Our target is a class I SAM-dependent methyltransferase from Legionella.

Target sequence: MRNHYMSMYDMRQFFKTYFSSASEKSILVKLLDKRFHPPSHTANILDLGCHDGALMKNIVNAYAKRLPEKLVITGVDPSLQAIKEYAKADFPIPVQTNTFAGTAEDYFDVCTDHFDWIFASQCLYWSPDLPKIIKQIHETGDSALIVIRGCHGIYEIQSQFRHYIGNHLEKFYTDKEVEMALRTQKILFQKESLSTSIRLPDKDSIELKWLILFFLQMEEESLGDKIFCEVRDWITSRTSGSIHHEVHFFWLGNAILQGITI

Starting nanobody, numbered sequentially along the chain: QVQLQESGGGLVQAGGSLRLSCAASGRISIILFTGWYRQAPGKERELVATIFWFGLTDYADSVRGRFTIARDNAKNTVYLQMNSLNPEDTAVYYCNADIILGGSGELLEYWGQGTQVTVSS

In silico complex, binder last:
Amino acid sequence: MRNHYMSMYDMRQFFKTYFSSASEKSILVKLLDKRFHPPSHTANILDLGCHDGALMKNIVNAYAKRLPEKLVITGVDPSLQAIKEYAKADFPIPVQTNTFAGTAEDYFDVCTDHFDWIFASQCLYWSPDLPKIIKQIHETGDSALIVIRGCHGIYEIQSQFRHYIGNHLEKFYTDKEVEMALRTQKILFQKESLSTSIRLPDKDSIELKWLILFFLQMEEESLGDKIFCEVRDWITSRTSGSIHHEVHFFWLGNAILQGITI
Amino acid sequence: QVQLQESGGGLVQAGGSLRLSCAASGRISIILFTGWYRQAPGKERELVATIFWFGLTDYADSVRGRFTIARDNAKNTVYLQMNSLNPEDTAVYYCNADIILGGSGELLEYWGQGTQVTVSS
Repeated sequence: MRNHYMSMYDMRQFFKTYFSSASEKSILVKLLDKRFHPPSHTANILDLGCHDGALMKNIVNAYAKRLPEKLVITGVDPSLQAIKEYAKADFPIPVQTNTFAGTAEDYFDVCTDHFDWIFASQCLYWSPDLPKIIKQIHETGDSALIVIRGCHGIYEIQSQFRHYIGNHLEKFYTDKEVEMALRTQKILFQKESLSTSIRLPDKDSIELKWLILFFLQMEEESLGDKIFCEVRDWITSRTSGSIHHEVHFFWLGNAILQGITI
Repeated sequence: QVQLQESGGGLVQAGGSLRLSCAASGRISIILFTGWYRQAPGKERELVATIFWFGLTDYADSVRGRFTIARDNAKNTVYLQMNSLNPEDTAVYYCNADIILGGSGELLEYWGQGTQVTVSS
């Protein structure tokens, strides 16, 4: 007889798998192979939305032989605890680590430096002025990468059923707004997109109920059978038992690959 | 962007009660999971209580029956009610949360700065 209870750890792991950035970070690191060419003697890197530094550690680990003797990395994040962990990051090569506790916008208000590379991974969702921050990234870095998710998956579900979600889901940007801001300002870029998917739990499972509670930001008591069936039926009609994410990579400046010649 | 801030710590006599708060500020996407951890001097950080988005909870055996974790969605705040406190509960208490950026964005783990709880005999 199958046990239908899911432990707290199993549930946390299910959501970590669905929202996992591990494969996306691995693919990002692979994509850098043809694009990431820092100066050979000195490099100055800006890591916007750096959190605790997991992405930057992956990059430095993968490209240590390509990196110069003088490597300066600046991590910017509004989370004080994340910045404290960033400052303690142990890199496989010597790195001068600078940190700034604030938003990317706060940092650019006081920044006088120029960077060889700017990474803005998953940090532009709520910029108060997206065109401005994108222009600042473009003007301040020789090369840049912006990473942001698209409007499919959970965003699409929440948009369809926003009338069930409390006093409103706050709007956030996706790749469409980043692309529009780049095009309107005539900033050259290359866009790469990655689609991944995860299999939905069985249509009658408690796990699917928990996902729907999460999608609608509901407490368990509020999800009645009518709402559950409506959302379940909509999701299953639009998918073949899987829900997908799209992650978009915007390459700016010297990170842009030139066309292939004969 | 998200910050977590703990409050409600302080000095209390054995047998007393305290209520800790963990308030999430900034642009809040989705808080999937919140946990309370504690660290006494010279000891490793240990998990105390957890709460999931829709109200599922779990507790360490050392606090089960004495501590209650609860959520106030309207205030983006998680509480730890601590009753029947004893000197062994003395520690810095840290809030921890798994937060998803931009709805379908990256899941990131956030920590508060901690709040001191001191239980005198």

Every structure here is computed, and so is every verdict on whether binding goes up, down or nowhere; nothing is measured.

## L101S

If I had to sum up the prediction for L101S, it'd be: far worse. The binder's Leu101, in CDR3, rests against the target's Tyr125, and with serine the model cannot place the binder reliably. A small polar side chain probably cannot replace leucine's hydrophobic contact with that ring.

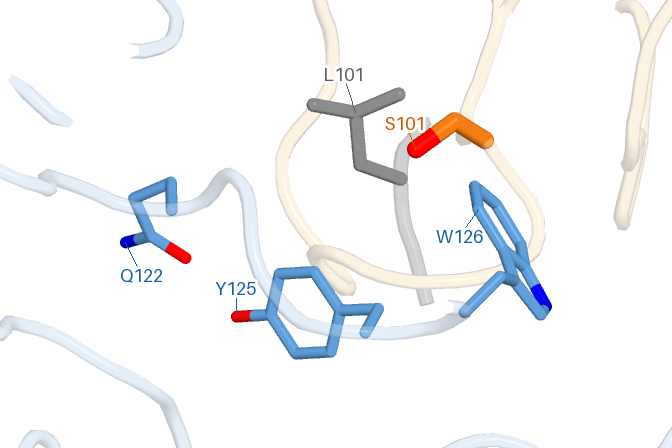
L101S laid onto the earlier pose, with the old side chain gray, the new one orange, and target residues Gln122, Tyr125 and Trp126 blue. Only one of the repeated predictions is pictured each time, with dashes for its possible hydrogen bonds; the description keeps to bonds found in a majority of the models.

## N96R, G102P and L108K

Modeling suggests that, with N96R, G102P and L108K in CDR3, the binder loses affinity. Pro102 sits against the target's Tyr125, Trp126 and Phe172, which glycine only grazes, but the binder's Leu101 leaves Tyr125. Meanwhile, Arg96 and Lys108 bring positive charge near the target's Arg12 and Lys25, respectively. Repulsion is plausible, though we cannot single out one substitution.

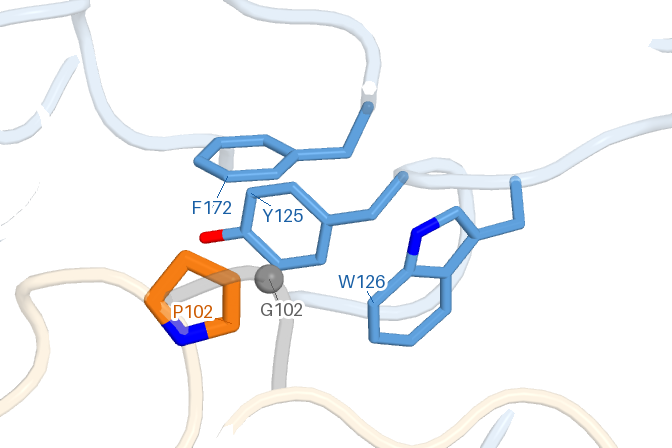
G102P with target residues Tyr125, Trp126 and Phe172.

## G102E

The G102E variant is expected to bind more weakly than the running best, still our starting design. Glutamate reaches the target's Trp126, but the binder's Leu101 again loses Tyr125, and its Gln1 and Glu109 each lose a hydrogen bond. Glycine may allow a loop shape that suits its neighbors.

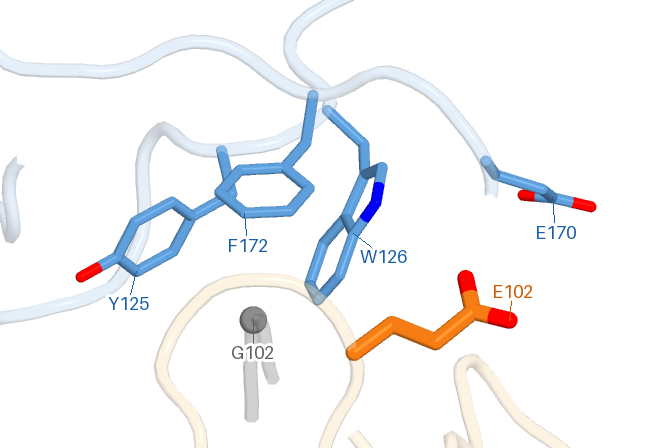
G102E with target residues Tyr125, Trp126, Glu170 and Phe172.

## F54R

F54R on the binder: predicted binding sharply down. In CDR2, Phe54 lies against the target's Met11, Trp210, Leu213 and Glu219, while the arginine variant has no dependable pose. This mostly hydrophobic patch likely suits a ring better than a charge, even with a glutamate nearby.

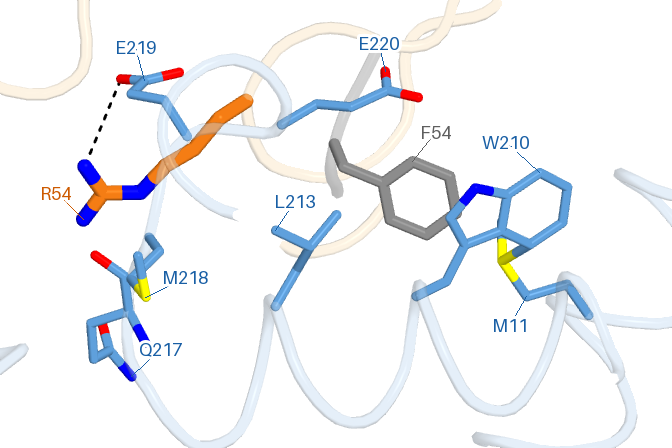
F54R with target residues including Met11, Trp210, Leu213 and Glu219.

## F54H, G102Y and L108I

Given F54H, G102Y and L108I, computed binding drops steeply. No convincing complex emerges. Histidine puts a more polar ring where Phe54 meets the hydrophobic patch, tyrosine adds bulk at the CDR3 glycine, and isoleucine reshapes the side chain facing the target's His51. Any of these could contribute.

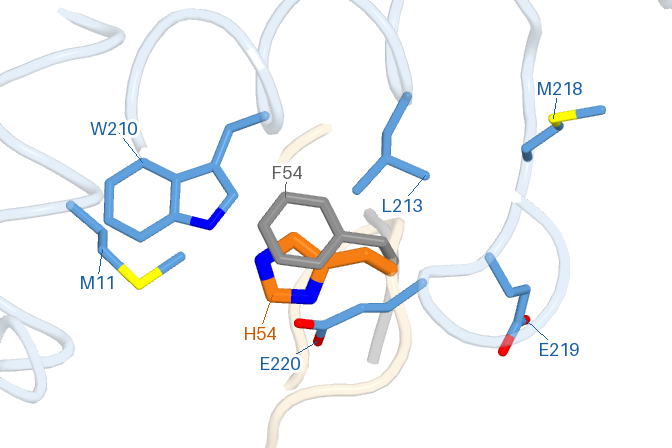
F54H with target residues including Met11, Trp210 and Leu213.

## R27S, L101F and L107H

For the variant with R27S, L101F and L107H, predicted affinity declines greatly. In the running best, Arg27 of CDR1 touches the target's Trp126 and pairs with its Glu170, a salt bridge serine cannot make. The binder's Leu101 meets Tyr125, and its Leu107 meets Lys16 and Phe19. With no trustworthy pose for the variant, we cannot tell which change matters.

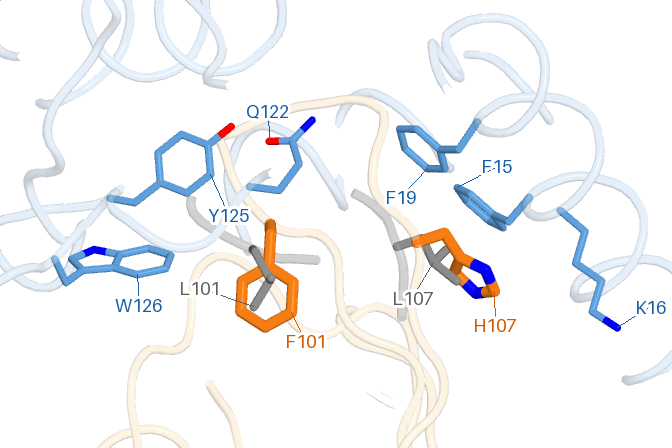
L107H and L101F with target residues including Lys16, Phe19 and Tyr125.

## G102R

My one-word summary of the prediction for G102R is: worse. Arginine gains contact with the target's Trp126 and a salt bridge to Glu170, yet the binder's Leu101 loses Tyr125, just as with proline and glutamate. Since both charges fare poorly, I suspect the cost lies in giving up glycine's small size or flexibility.

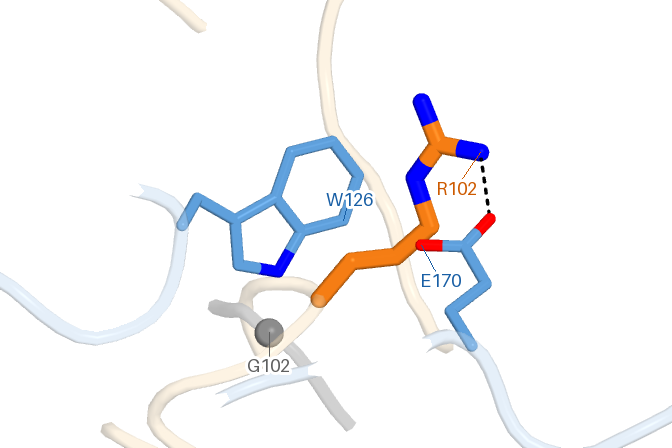
G102R with target residues Trp126 and Glu170, the old binder laid onto the new pose.

## L32F

The model suggests that, with L32F, the binder roughly retains its affinity. Both side chains at this CDR1 position touch the target's Phe15 and Phe214, so the larger ring seems tolerated without adding much. We keep leucine.

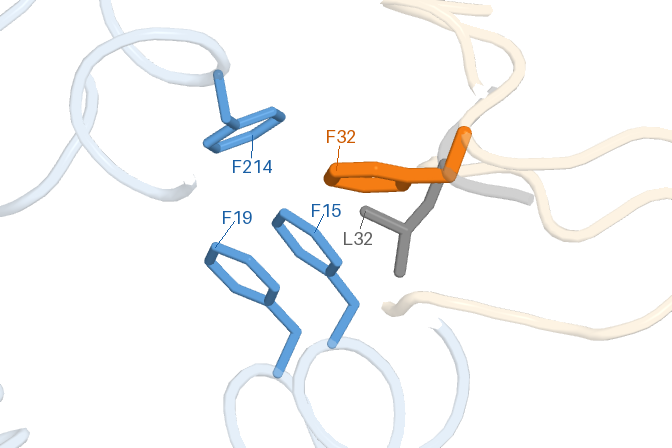
L32F with target residues Phe15, Phe19 and Phe214.

## F54L, G102L and L107Q

The variant combining F54L, G102L and L107Q is expected to lose a great deal of affinity. Its placement is too uncertain to read contacts from. The binder gives up its ring beside the target's Trp210, its flexible glycine, and its leucine against Phe19 all at once, so the causes remain entangled.

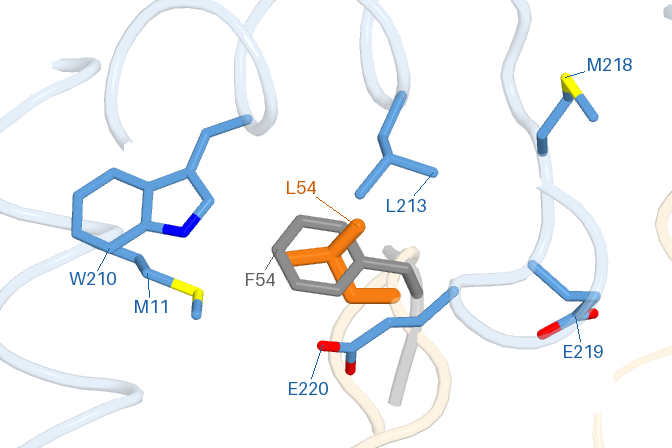
F54L with target residues including Met11, Trp210 and Leu213.

## R27S, F52L and L107T

R27S, F52L and L107T on the binder: modeled binding far below the running best. No reliable pose is found. Phe52, in CDR2, ordinarily spans the target's helical Met8, Met11, Arg12 and Phe15, and leucine may cover them less well. But Arg27's salt bridge and the leucine at 107 also go, so that is only a guess.

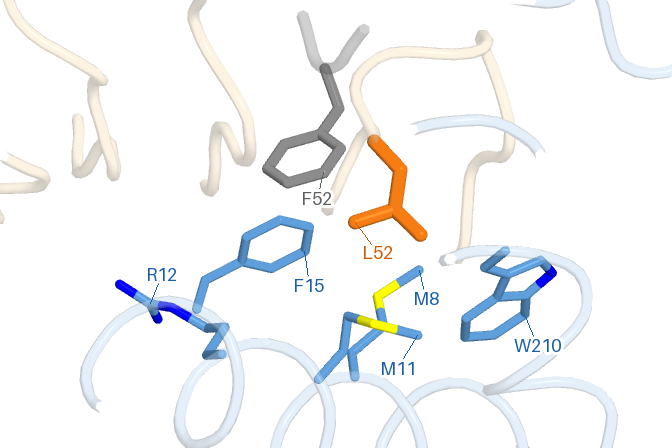
F52L with target residues including Met8, Met11, Arg12 and Phe15.

## L32I

Given L32I, predicted binding rises, and this becomes the running best. Isoleucine touches the same target residues as leucine, Phe15 and Phe214. Elsewhere, the binder's Ser104 gains contact with Ile154 and its Phe54 loses Met11. Its Glu109 pairs with Lys16, but that also happens with L32F and G102E. The contacts don't settle the reason; perhaps isoleucine's branching fits the two rings better.

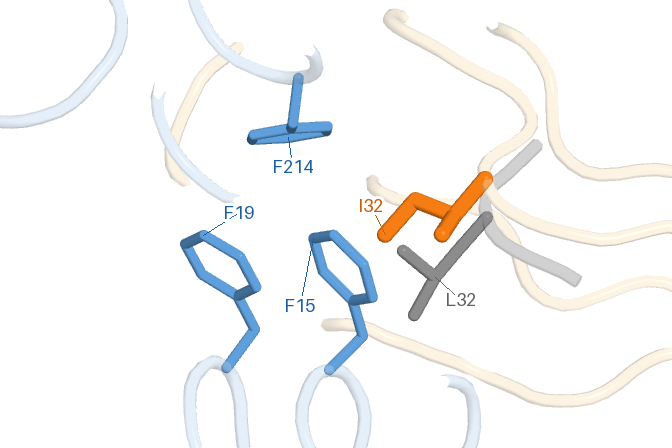
L32I with target residues Phe15, Phe19 and Phe214.

## F52Y

For F52Y, added to the Ile32 design, computed affinity falls dramatically. One extra hydroxyl leaves the binder without a credible pose. Phe52 may fit so closely against the target's Met8, Met11, Arg12 and Phe15 that this group finds neither room nor a hydrogen-bonding partner.

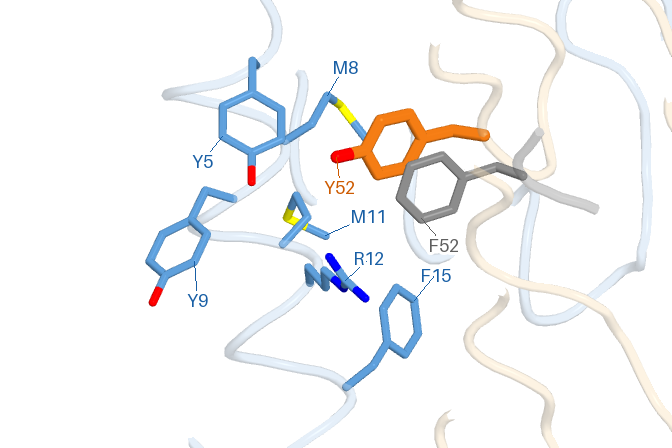
F52Y with target residues including Met8, Met11, Arg12 and Phe15.

## I32A

Summing up I32A in a word, the prediction is: worse. Alanine keeps contact with the target's Phe214 but loses Phe15, and the binder's Phe54 loses a backbone hydrogen bond to Glu220. Leucine, phenylalanine and isoleucine all reach both rings, so alanine is probably too short. Ile32 stays.

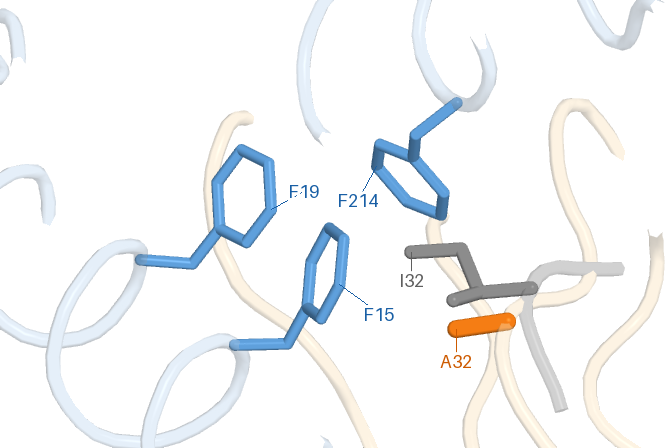
I32A with target residues Phe15, Phe19 and Phe214.

## G105P, L107D and L108T

Modeling indicates that, with G105P, L107D and L108T in CDR3, the binder gains affinity, so we keep all three. Gly105 offers a backbone hydrogen bond to the target's Arg149, whereas proline nestles against Ala22, Arg149 and His245 and may stiffen the loop. Asp107 only brushes Lys16 and Phe19, where leucine makes fuller contact, and Thr108 preserves the contact with His51.

The binder's Asp98 also gains a salt bridge to Lys16, while its Ile100 loses Phe19. Proline's packing is an appealing explanation, but no variant isolates it.

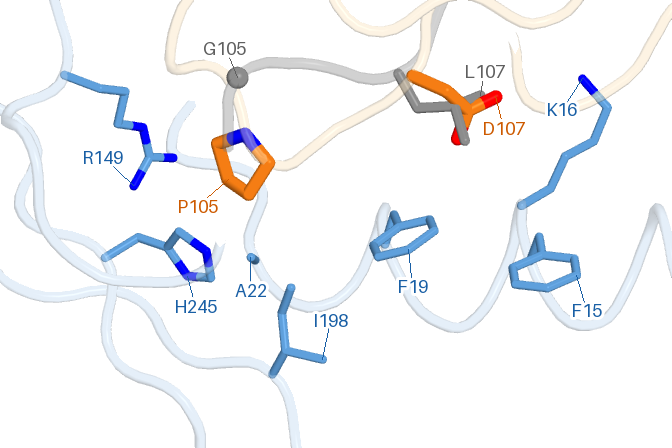
G105P and L107D with target residues including Lys16, Phe19, Ala22, Arg149 and His245, the old binder laid onto the new pose.

## The design and its target

The best design overall carries L32I, G105P, L107D and L108T. It is predicted to bind far better than the start, with a confidently modeled interface.

Final sequence: QVQLQESGGGLVQAGGSLRLSCAASGRISIIIFTGWYRQAPGKERELVATIFWFGLTDYADSVRGRFTIARDNAKNTVYLQMNSLNPEDTAVYYCNADIILGGSPEDTEYWGQGTQVTVSS

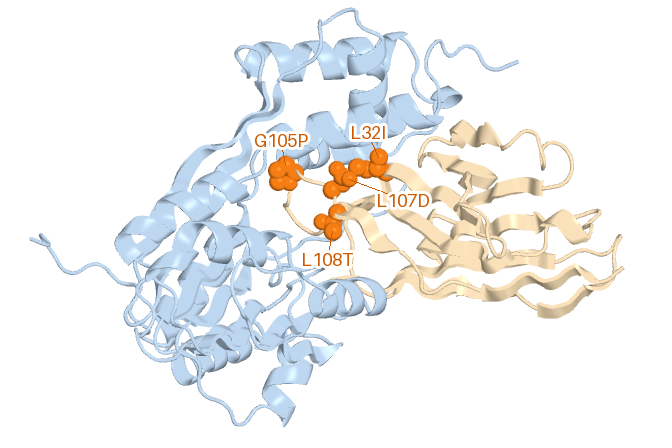
The final complex, with the target pale blue, the binder pale orange, and side chains that differ from the start as orange spheres.

So what does this target want? The predictions favor hydrophobic coverage of its helices: the binder's Phe52 against Met8, Met11 and Phe15, and its Phe54 against Leu213. At binder position 32, they favor isoleucine, which ends up beside the target's Phe19 and Phe214. In CDR3, they favor keeping Leu101 and Gly102, and adopting Pro105, Asp107 and Thr108 as a set.

The modeled charges are largely complementary. The binder's Asp98 and Glu109 pair with the target's Arg12, Asp98 also with Lys16, Glu106 with Lys25, and Arg27 with Glu170, although none of these is tested alone.

The predictions argue against tyrosine at binder position 52, arginine at 54, alanine at 32, serine at 101 and, more tentatively, positive charge facing the target's Arg12 or Lys25. They also discourage replacing Gly102, where a new contact seems to come at its neighbors' expense.